The target is the cell fate regulator YlbF (YheA/YmcA/DUF963 family) from Halanaerobium.

Target sequence: MATVMEYAEDLAEAIVDSQEFQDLREKEEKMVEDEDAKTMLDELNAKYQQAQMMQQNGQQMSDEQKQELQVMEQKMKQNDKIAEFYEAQNHFNQLMNSVNQVITQKLQGQEEDAE

Starting nanobody, numbered sequentially along the chain: QVQLQESGGGLVQPGGSLRLSCSASGSIFRFGVMGWYRQALGKQRELVANINILGDTNYIDSVKGRFTISRDNAKNMVYLQMNSLKPEDTAVYFCNAQVYPGGGFRSYDEYWGQGTQVTVSS

Backbone model:
């Protein structure tokens, strides 16, 4: 009879072999190689850091600053490599959520039965 | 280093509403996914909802249609609007962030807040 840890290792191998994980790895590689994607992400990060500093100082972004950030975010969504990466991430997170729900529901069922 | 702080928990009657907030310090760009988990007394922590930087969301079935996750990237905030609350929603709610070093998926660092109690009492 396999131990809990042996089953966990088998599960980890199945996750790594899943289409969702392989797609995520592929899209990540394509995104990090895309110079436009990298530039957009760096610029957006710099703007978010500026906004965070303003918030810490009790300041609010101006309407102009908010509009600029929205435009940058829209451009990022239009980059196919970034969009495909986040879509693949969403699919992988759905897989992981399903795995966690199986475990959680099994444990919760034991507690409900014992009460 | 990322630090997360939850707020907005409390005591509410069945059918009521609460809005949870999570403030994150550090660069939001490094967060690929932010979300809310909950842990009821004597139970395992479970995912409630998550959201990526582009606004794509996931919910567990038991909260779909009642809970709404959102984020404000400029303020580095994530929110959970909880409507039509039920006694089974009673739990400590934790904010979670997954950080992508270098802007990719090469490794995840995961951060948790201290939690905020939500109690739905009838």
């Amino acid at each position: 009879m396999a131990t809990v840890m042996e089953y966990a290792e088998d599960l980890a191998e199945a996750i790594v072999d899943s289409q969702e994980f392989q797609d995520l790895r592929e899209k990540e590689e394509k995104m990090v190689e895309d110079e436009d994607a990298k530039t957009m992400l760096d610029e957006l990060n710099a703007k978010y850091q500026q906004a965070q500093m303003m918030q810490q100082n009790g300041q609010q972004m101006s309407d102009e600053q908010k509009q600029e950030l929205q435009v940058m975010e829209q451009k990022m969504k239009q980059n196919d490599k970034i969009a495909e990466f986040y879509e693949a991430q969403n699919h992988f997170n759905q897989l992981m959520n399903s795995v966690n729900q199986v475990i959680t529901q099994k444990l919760q069922g034991q507690e409900e039965d014992a009460e | 280093q990322v630090q997360l702080q939850e707020s907005g928990g409390g005591l509410v009657q069945p059918g009521g509403s609460l809005r949870l907030s999570c403030s994150a310090s550090g660069s939001i760009f490094r967060f690929g996914v932010m979300g809310w988990y909950r842990q009821a007394l004597g139970k395992q922590r479970e995912l409630v909802a998550n959201i990526n930087i582009l606004g794509d969301t996931n919910y567990i079935d038991s909260v779909k249609g009642r809970f709404t996750i959102s984020r404000d990237n400029a303020k580095n905030m994530v929110y959970l609007q909880m409507n039509s609350l039920k006694p089974e929603d009673t739990a400590v709610y934790f904010c979670n962030a997954q950080v992508y070093p270098g802007g990719g998926f090469r490794s995840y660092d995961e951060y948790w807040g201290q939690g905020t109690q939500v109690t739905v009492s009838s």

All structures and binding outcomes here are predictions from modelled interfaces, and none has been measured.

## Trial 1: Position 105

The first mutation is F to L at position 105, in the nanobody's CDR3. The starting design, our initial template, has no reliable placement on the target, so F105 has no assignable partners. The change is predicted to be neutral. The smaller, nonaromatic side chain leaves the placement uncertain, and F105 stays.

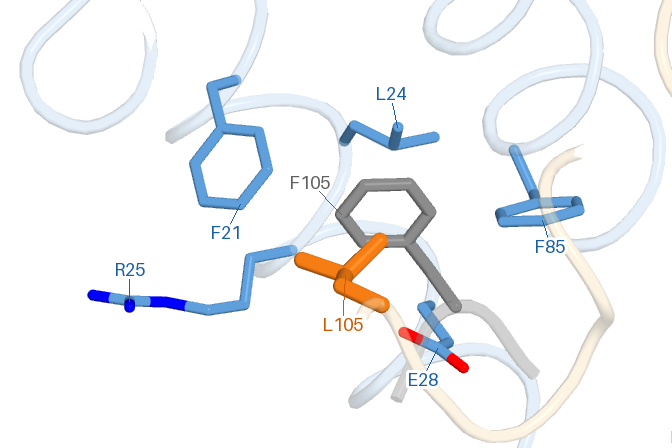
F to L at position 105, with the old side chain in gray, the new in orange, and target residues F21, L24, R25, E28 and F85 in blue. Dashes in these pictures mark polar contacts in a single prediction; the description keeps to bonds found in a majority of the models.

## Trial 2: Position 29

In CDR1, F to P at position 29 exchanges an aromatic residue with no established contacts for one that constrains the backbone. Predicted affinity holds level. The complex is still poorly defined, and the template is unchanged.

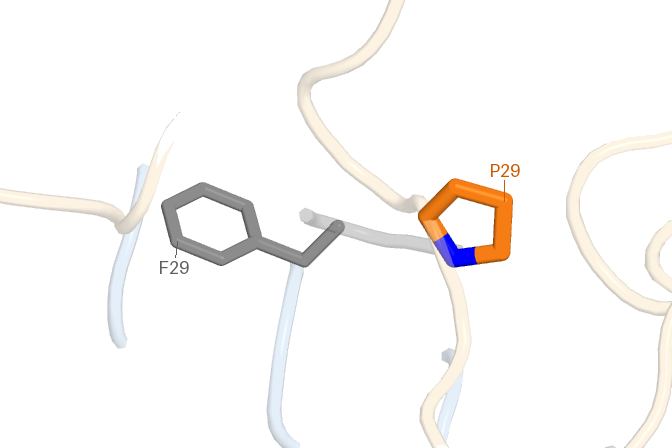
F to P at position 29, with no target residue close enough to draw.

## Trial 3: Position 53

I to E at position 53 puts a negative charge in CDR2, where the isoleucine has no known partners. The result is a predicted loss, so I53 stays. Neither version docks convincingly, and a preference for a hydrophobic side chain here is only a guess.

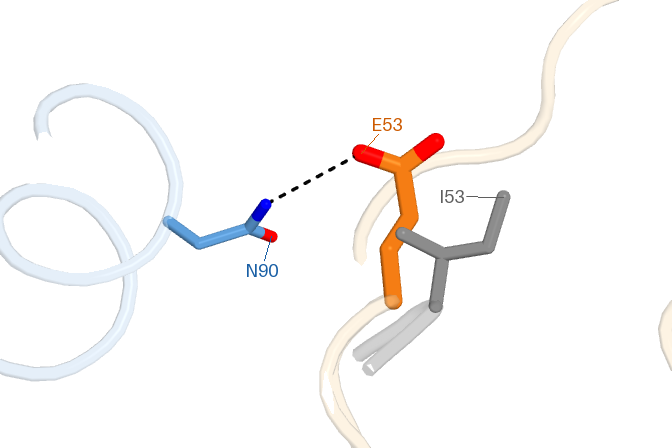
I to E at position 53, shown with target N90.

## Trial 4: Position 28

I to F at position 28 enlarges a CDR1 residue whose contacts are likewise undefined. Predicted affinity is essentially unchanged. The ring does not settle the nanobody on the target and is not kept.

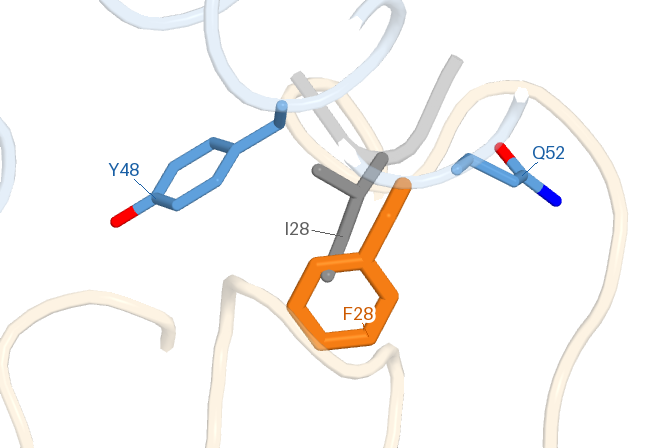
I to F at position 28, shown with target Y48 and Q52.

## Trial 5: Position 52

N to W at position 52 replaces a small CDR2 amide, with no assignable contacts, by a bulky indole. This is predicted to be deleterious, and N52 remains. Either the added bulk or the missing amide could be responsible, but without a dependable pose we cannot tell.

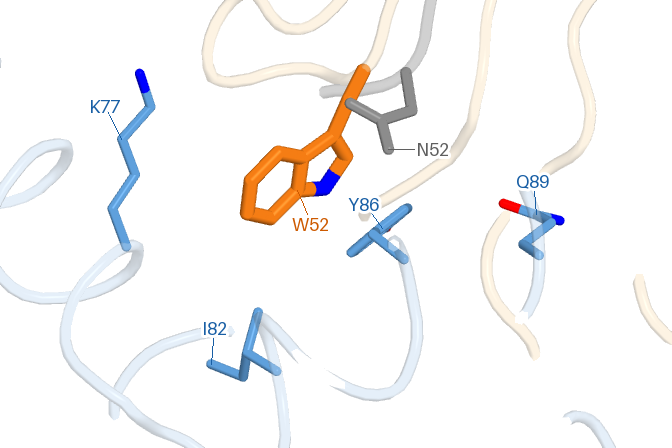
N to W at position 52, shown with target K77, I82, Y86 and Q89.

## Trial 6: Position 26

G to S at position 26 adds a side chain at the start of CDR1, where no contact is established. Predicted affinity falls, and the glycine stays. The placement remains uncertain, though the loop may need the backbone freedom that glycine allows.

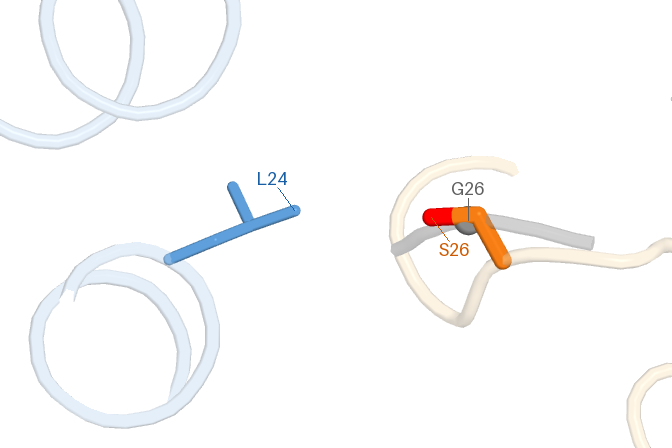
G to S at position 26, shown with target L24.

## Trial 7: Position 29

F to I at position 29 swaps the CDR1 ring, still without defined partners, for a branched aliphatic group. There is no appreciable predicted change, and F29 is retained. Proline behaved similarly, so this poorly docked template seems indifferent to the ring.

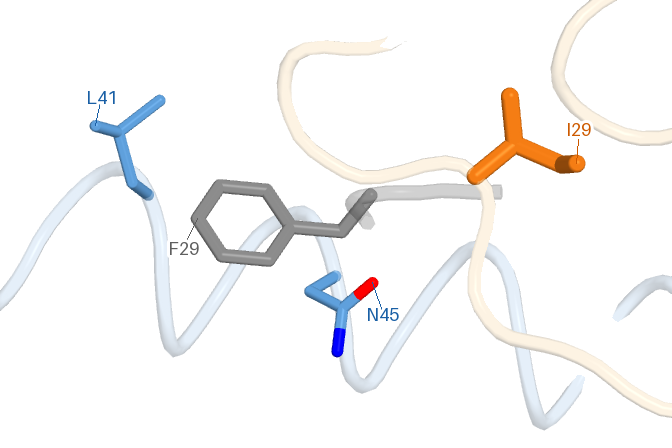
F to I at position 29, shown with target L41 and N45.

## Trial 8: Position 27

S to H at position 27 brings an imidazole into CDR1 in place of a serine with no assignable contacts. Predicted affinity decreases, and the mutation is dropped. No trustworthy interface emerges to explain why.

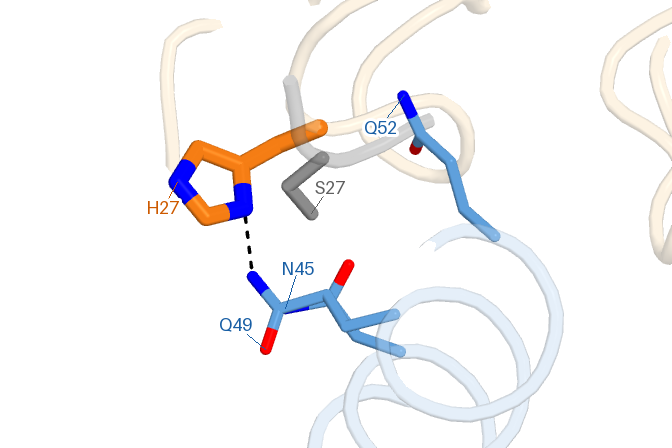
S to H at position 27, shown with target N45, Q49 and Q52.

## Trial 9: Position 53

I to L at position 53 moves the branch point of a CDR2 side chain that has no defined contacts. This gives a predicted gain and becomes the template.

The nanobody now adopts a credible pose, with L53 nestled against target Y48, M76 and Y86. That aromatic and hydrophobic patch would be a poor home for a carboxylate, consistent with the predicted loss for glutamate. Isoleucine is just as hydrophobic as leucine, so shape probably matters too: branching farther from the backbone may let leucine fit the patch better.

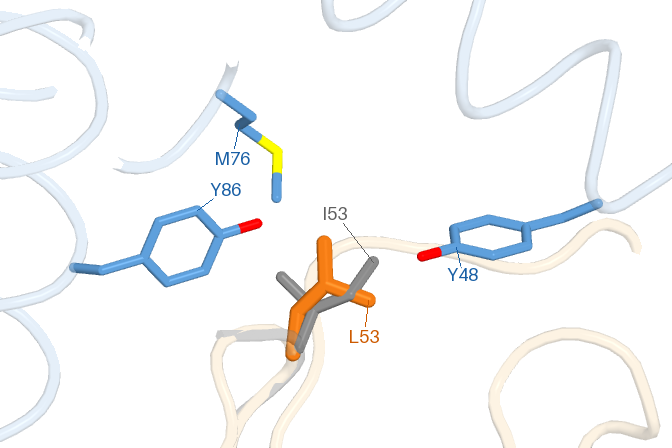
I to L at position 53, shown with target Y48, M76 and Y86.

## Trial 10: Position 104

G to S at position 104 alters a CDR3 residue that only grazes target E28. Predicted affinity rises, and S104 is carried forward. The serine also just brushes E28, so the contacts do not account for the result. It may help by restricting a flexible, glycine-rich loop.

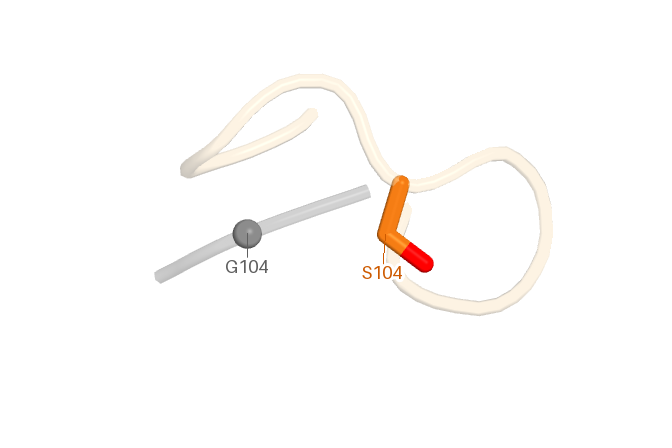
G to S at position 104, with no target residue close enough to draw.

## Trial 11: Position 57

T to N at position 57 changes a CDR2 residue in marginal contact with target N90. The mutation is predicted to be neutral, and T57 stays. Asparagine makes the same glancing contact, suggesting that neither polar side chain contributes much.

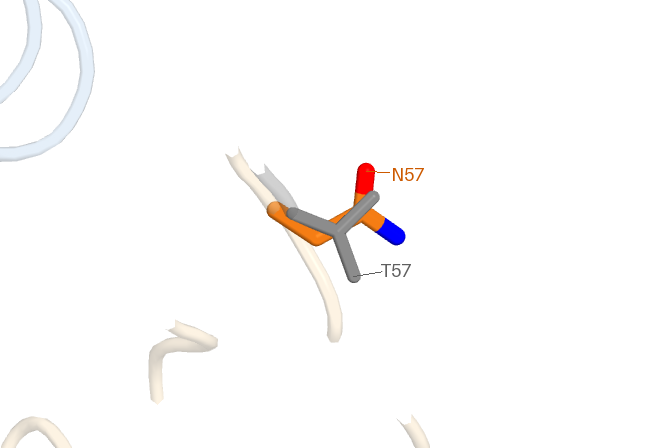
T to N at position 57, with no target residue close enough to draw.

## Trial 12: Position 52

Next is N to D at position 52. In the template, this CDR2 asparagine lies against target Y86 and hydrogen-bonds to its backbone. Predicted affinity falls sharply, and N52 is kept.

The variant no longer has a reliable pose. Aspartate is almost the same size, but its carboxylate cannot donate a hydrogen bond and is costly to bury. The amide is probably what matters, which would also fit the predicted loss with tryptophan.

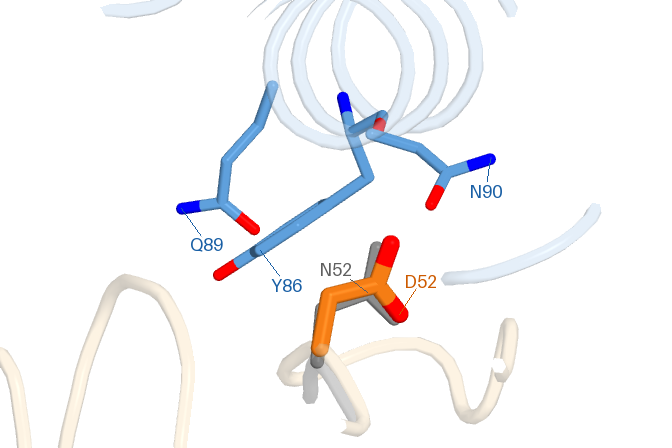
N to D at position 52, shown with target Y86, Q89 and N90.

## Trial 13: Position 98

Q to K at position 98 adds a positive charge at the base of CDR3, where glutamine makes only faint contact with target N93. The outcome is a large predicted gain, and K98 joins the template.

The lysine has no persistent contact with the target, so direct interactions do not explain this. It might influence how CDR3 sits, or offer long-range attraction to a target rich in acidic residues.

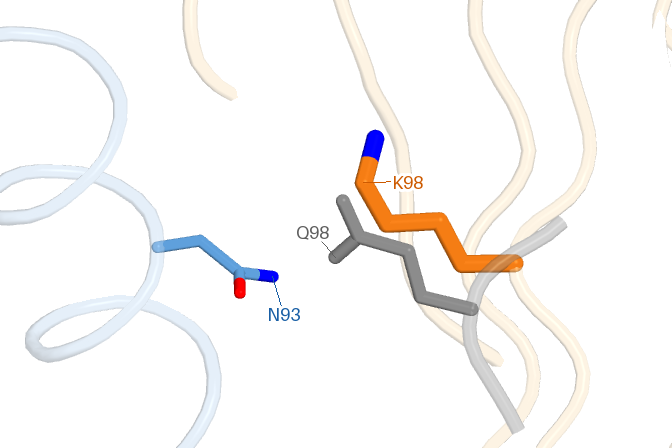
Q to K at position 98, shown with target N93.

## Trial 14: Position 31

F to I at position 31 removes a CDR1 ring that rests on target M31 and F85, while the residue's backbone hydrogen-bonds to target Q89. Predicted affinity decreases, so F31 remains.

Isoleucine maintains none of these contacts, not even the backbone bond. Being shorter and branched close to the main chain, it probably cannot reach the hydrophobic surface and may shift the loop.

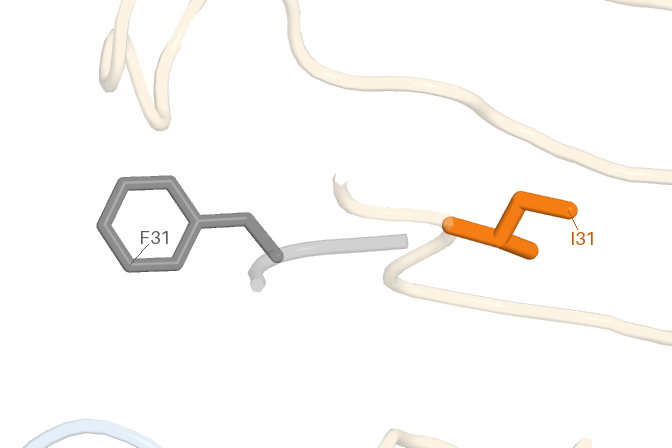
F to I at position 31, with no target residue close enough to draw.

## Trial 15: Position 30

R to S at position 30 shortens a CDR1 residue that lies along target L41, forms a salt bridge with target D42, and hydrogen-bonds through its backbone to target Y86. The change is predicted to be deleterious and is discarded.

Serine is left with a fleeting contact to target N45. Arginine seems to suit this spot because its long stem can cover the leucine while its charged tip reaches the aspartate, and serine can do neither.

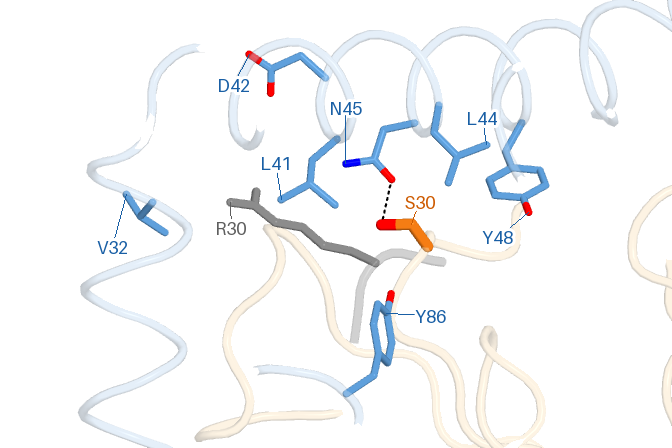
R to S at position 30, shown with target residues including L41, D42, N45 and Y86.

## Trial 16: Position 56

D to H at position 56 replaces a CDR2 carboxylate that sits against target N90. Predicted affinity increases, and the template takes on H56.

Histidine keeps the N90 contact and extends to target Y86 and E87. The ring offers more packing surface, and removing a negative charge near E87 may relieve repulsion. Elsewhere, nanobody K43 gains a salt bridge with target E112, and nanobody S104 gains a hydrogen bond to target E28, so some of the benefit may come from a wider adjustment of the interface.

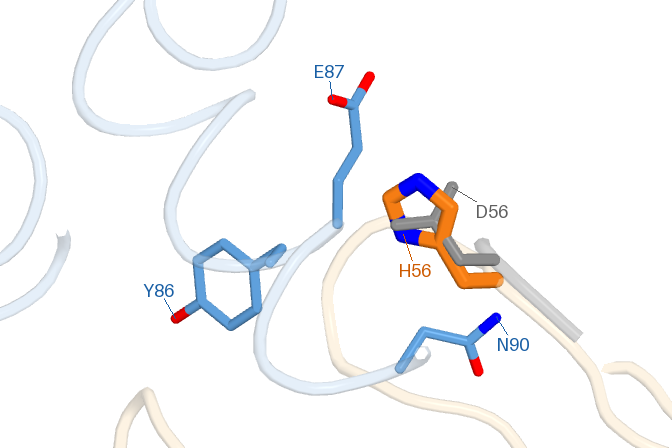
D to H at position 56, shown with target Y86, E87 and N90.

## Trial 17: Position 52

N to P at position 52 changes the CDR2 asparagine, which now hydrogen-bonds to target Q89 as well as lying against Y86 and bonding to its backbone. A large predicted loss follows, and N52 stays.

The pose becomes uncertain again. Proline cannot donate a hydrogen bond and may distort the loop. Tryptophan, aspartate and proline all lower predicted affinity, which points to a need for a compact, neutral amide.

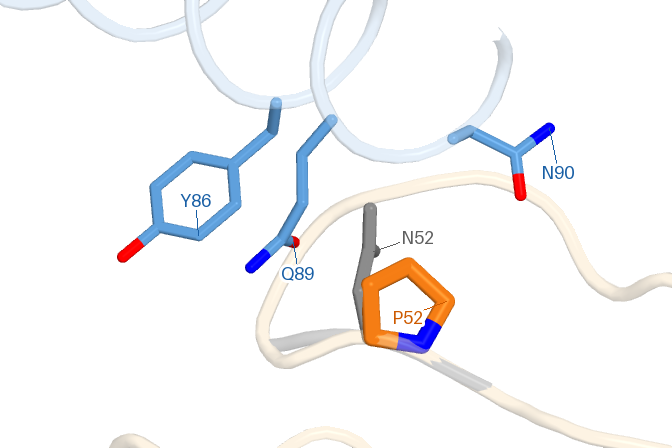
N to P at position 52, shown with target Y86, Q89 and N90.

## Trial 18: Position 31

F to M at position 31 puts a flexible chain in place of the CDR1 ring, which now contacts target M31, F85 and Y86 and retains its backbone bond to Q89. Predicted affinity stays about the same, and the template keeps F31.

The methionine preserves the F85 contact and the Q89 bond, trading target M31 and Y86 for E28, while nanobody S104 loses its hydrogen bond to E28. Compared with isoleucine, this suggests that reach and a lack of branching near the backbone matter more than aromaticity.

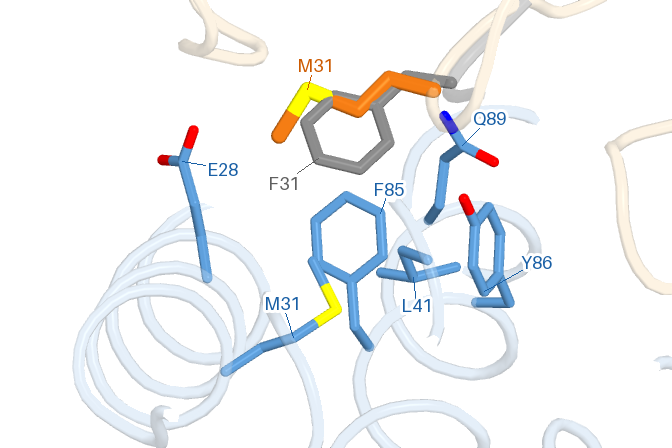
F to M at position 31, shown with target E28, M31, L41, F85, Y86 and Q89.

## What the target wants

The best design is the template from trial 16, carrying I to L at position 53, D to H at position 56, Q to K at position 98 and G to S at position 104. It has a well-defined modelled interface and a large predicted gain over the start.

Final sequence: QVQLQESGGGLVQPGGSLRLSCSASGSIFRFGVMGWYRQALGKQRELVANINLLGHTNYIDSVKGRFTISRDNAKNMVYLQMNSLKPEDTAVYFCNAKVYPGGSFRSYDEYWGQGTQVTVSS

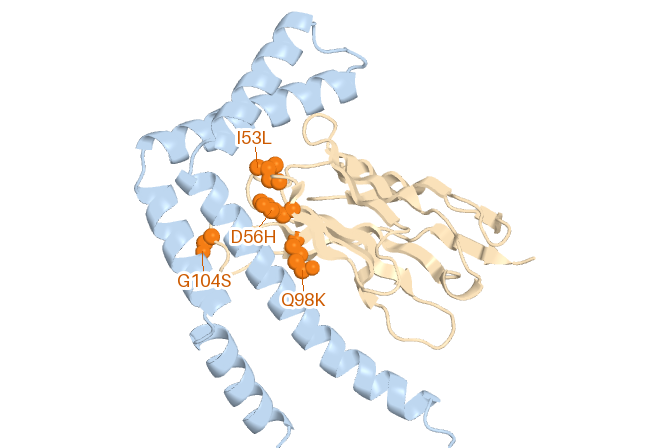
The final complex, with the target in pale blue, the nanobody in pale orange and the mutated side chains as orange spheres.

The predictions favor a binder that gathers CDR1 and CDR2 around the target helix bearing F85, Y86, Q89 and N90. In CDR2, they call for asparagine at position 52 to hydrogen-bond with the target, leucine at 53 against target M76 and Y86, and histidine rather than aspartate at 56 beside target E87. In CDR1, they favor arginine at 30 for target L41 and D42, and a hydrophobic side chain with enough reach at 31, either phenylalanine or methionine. CDR3 does better with serine at 104, near target E28, and with lysine at 98, although the lysine's role is unexplained.

Other modelled contacts extend the interface. Nanobody L54 meets target M76, K77, I82 and Y86, while nanobody N58 hydrogen-bonds to target N90 and Q94. Nanobody F105 covers target F21, L24, R25 and E28, and was varied only before a reliable pose existed. From the framework, N73 and N76 engage target Y48 and Q52, and K43, Q44 and L47 reach the target stretch from N97 to E112. Nanobody R106 lies near target R25, a possible repulsion that remains untested.

The predictions argue most strongly against replacing N52. They also disfavor acidic side chains at nanobody positions 53 and 56, serine at 30 and isoleucine at 31, and, on the weaker evidence of poorly docked models, serine at 26 and histidine at 27.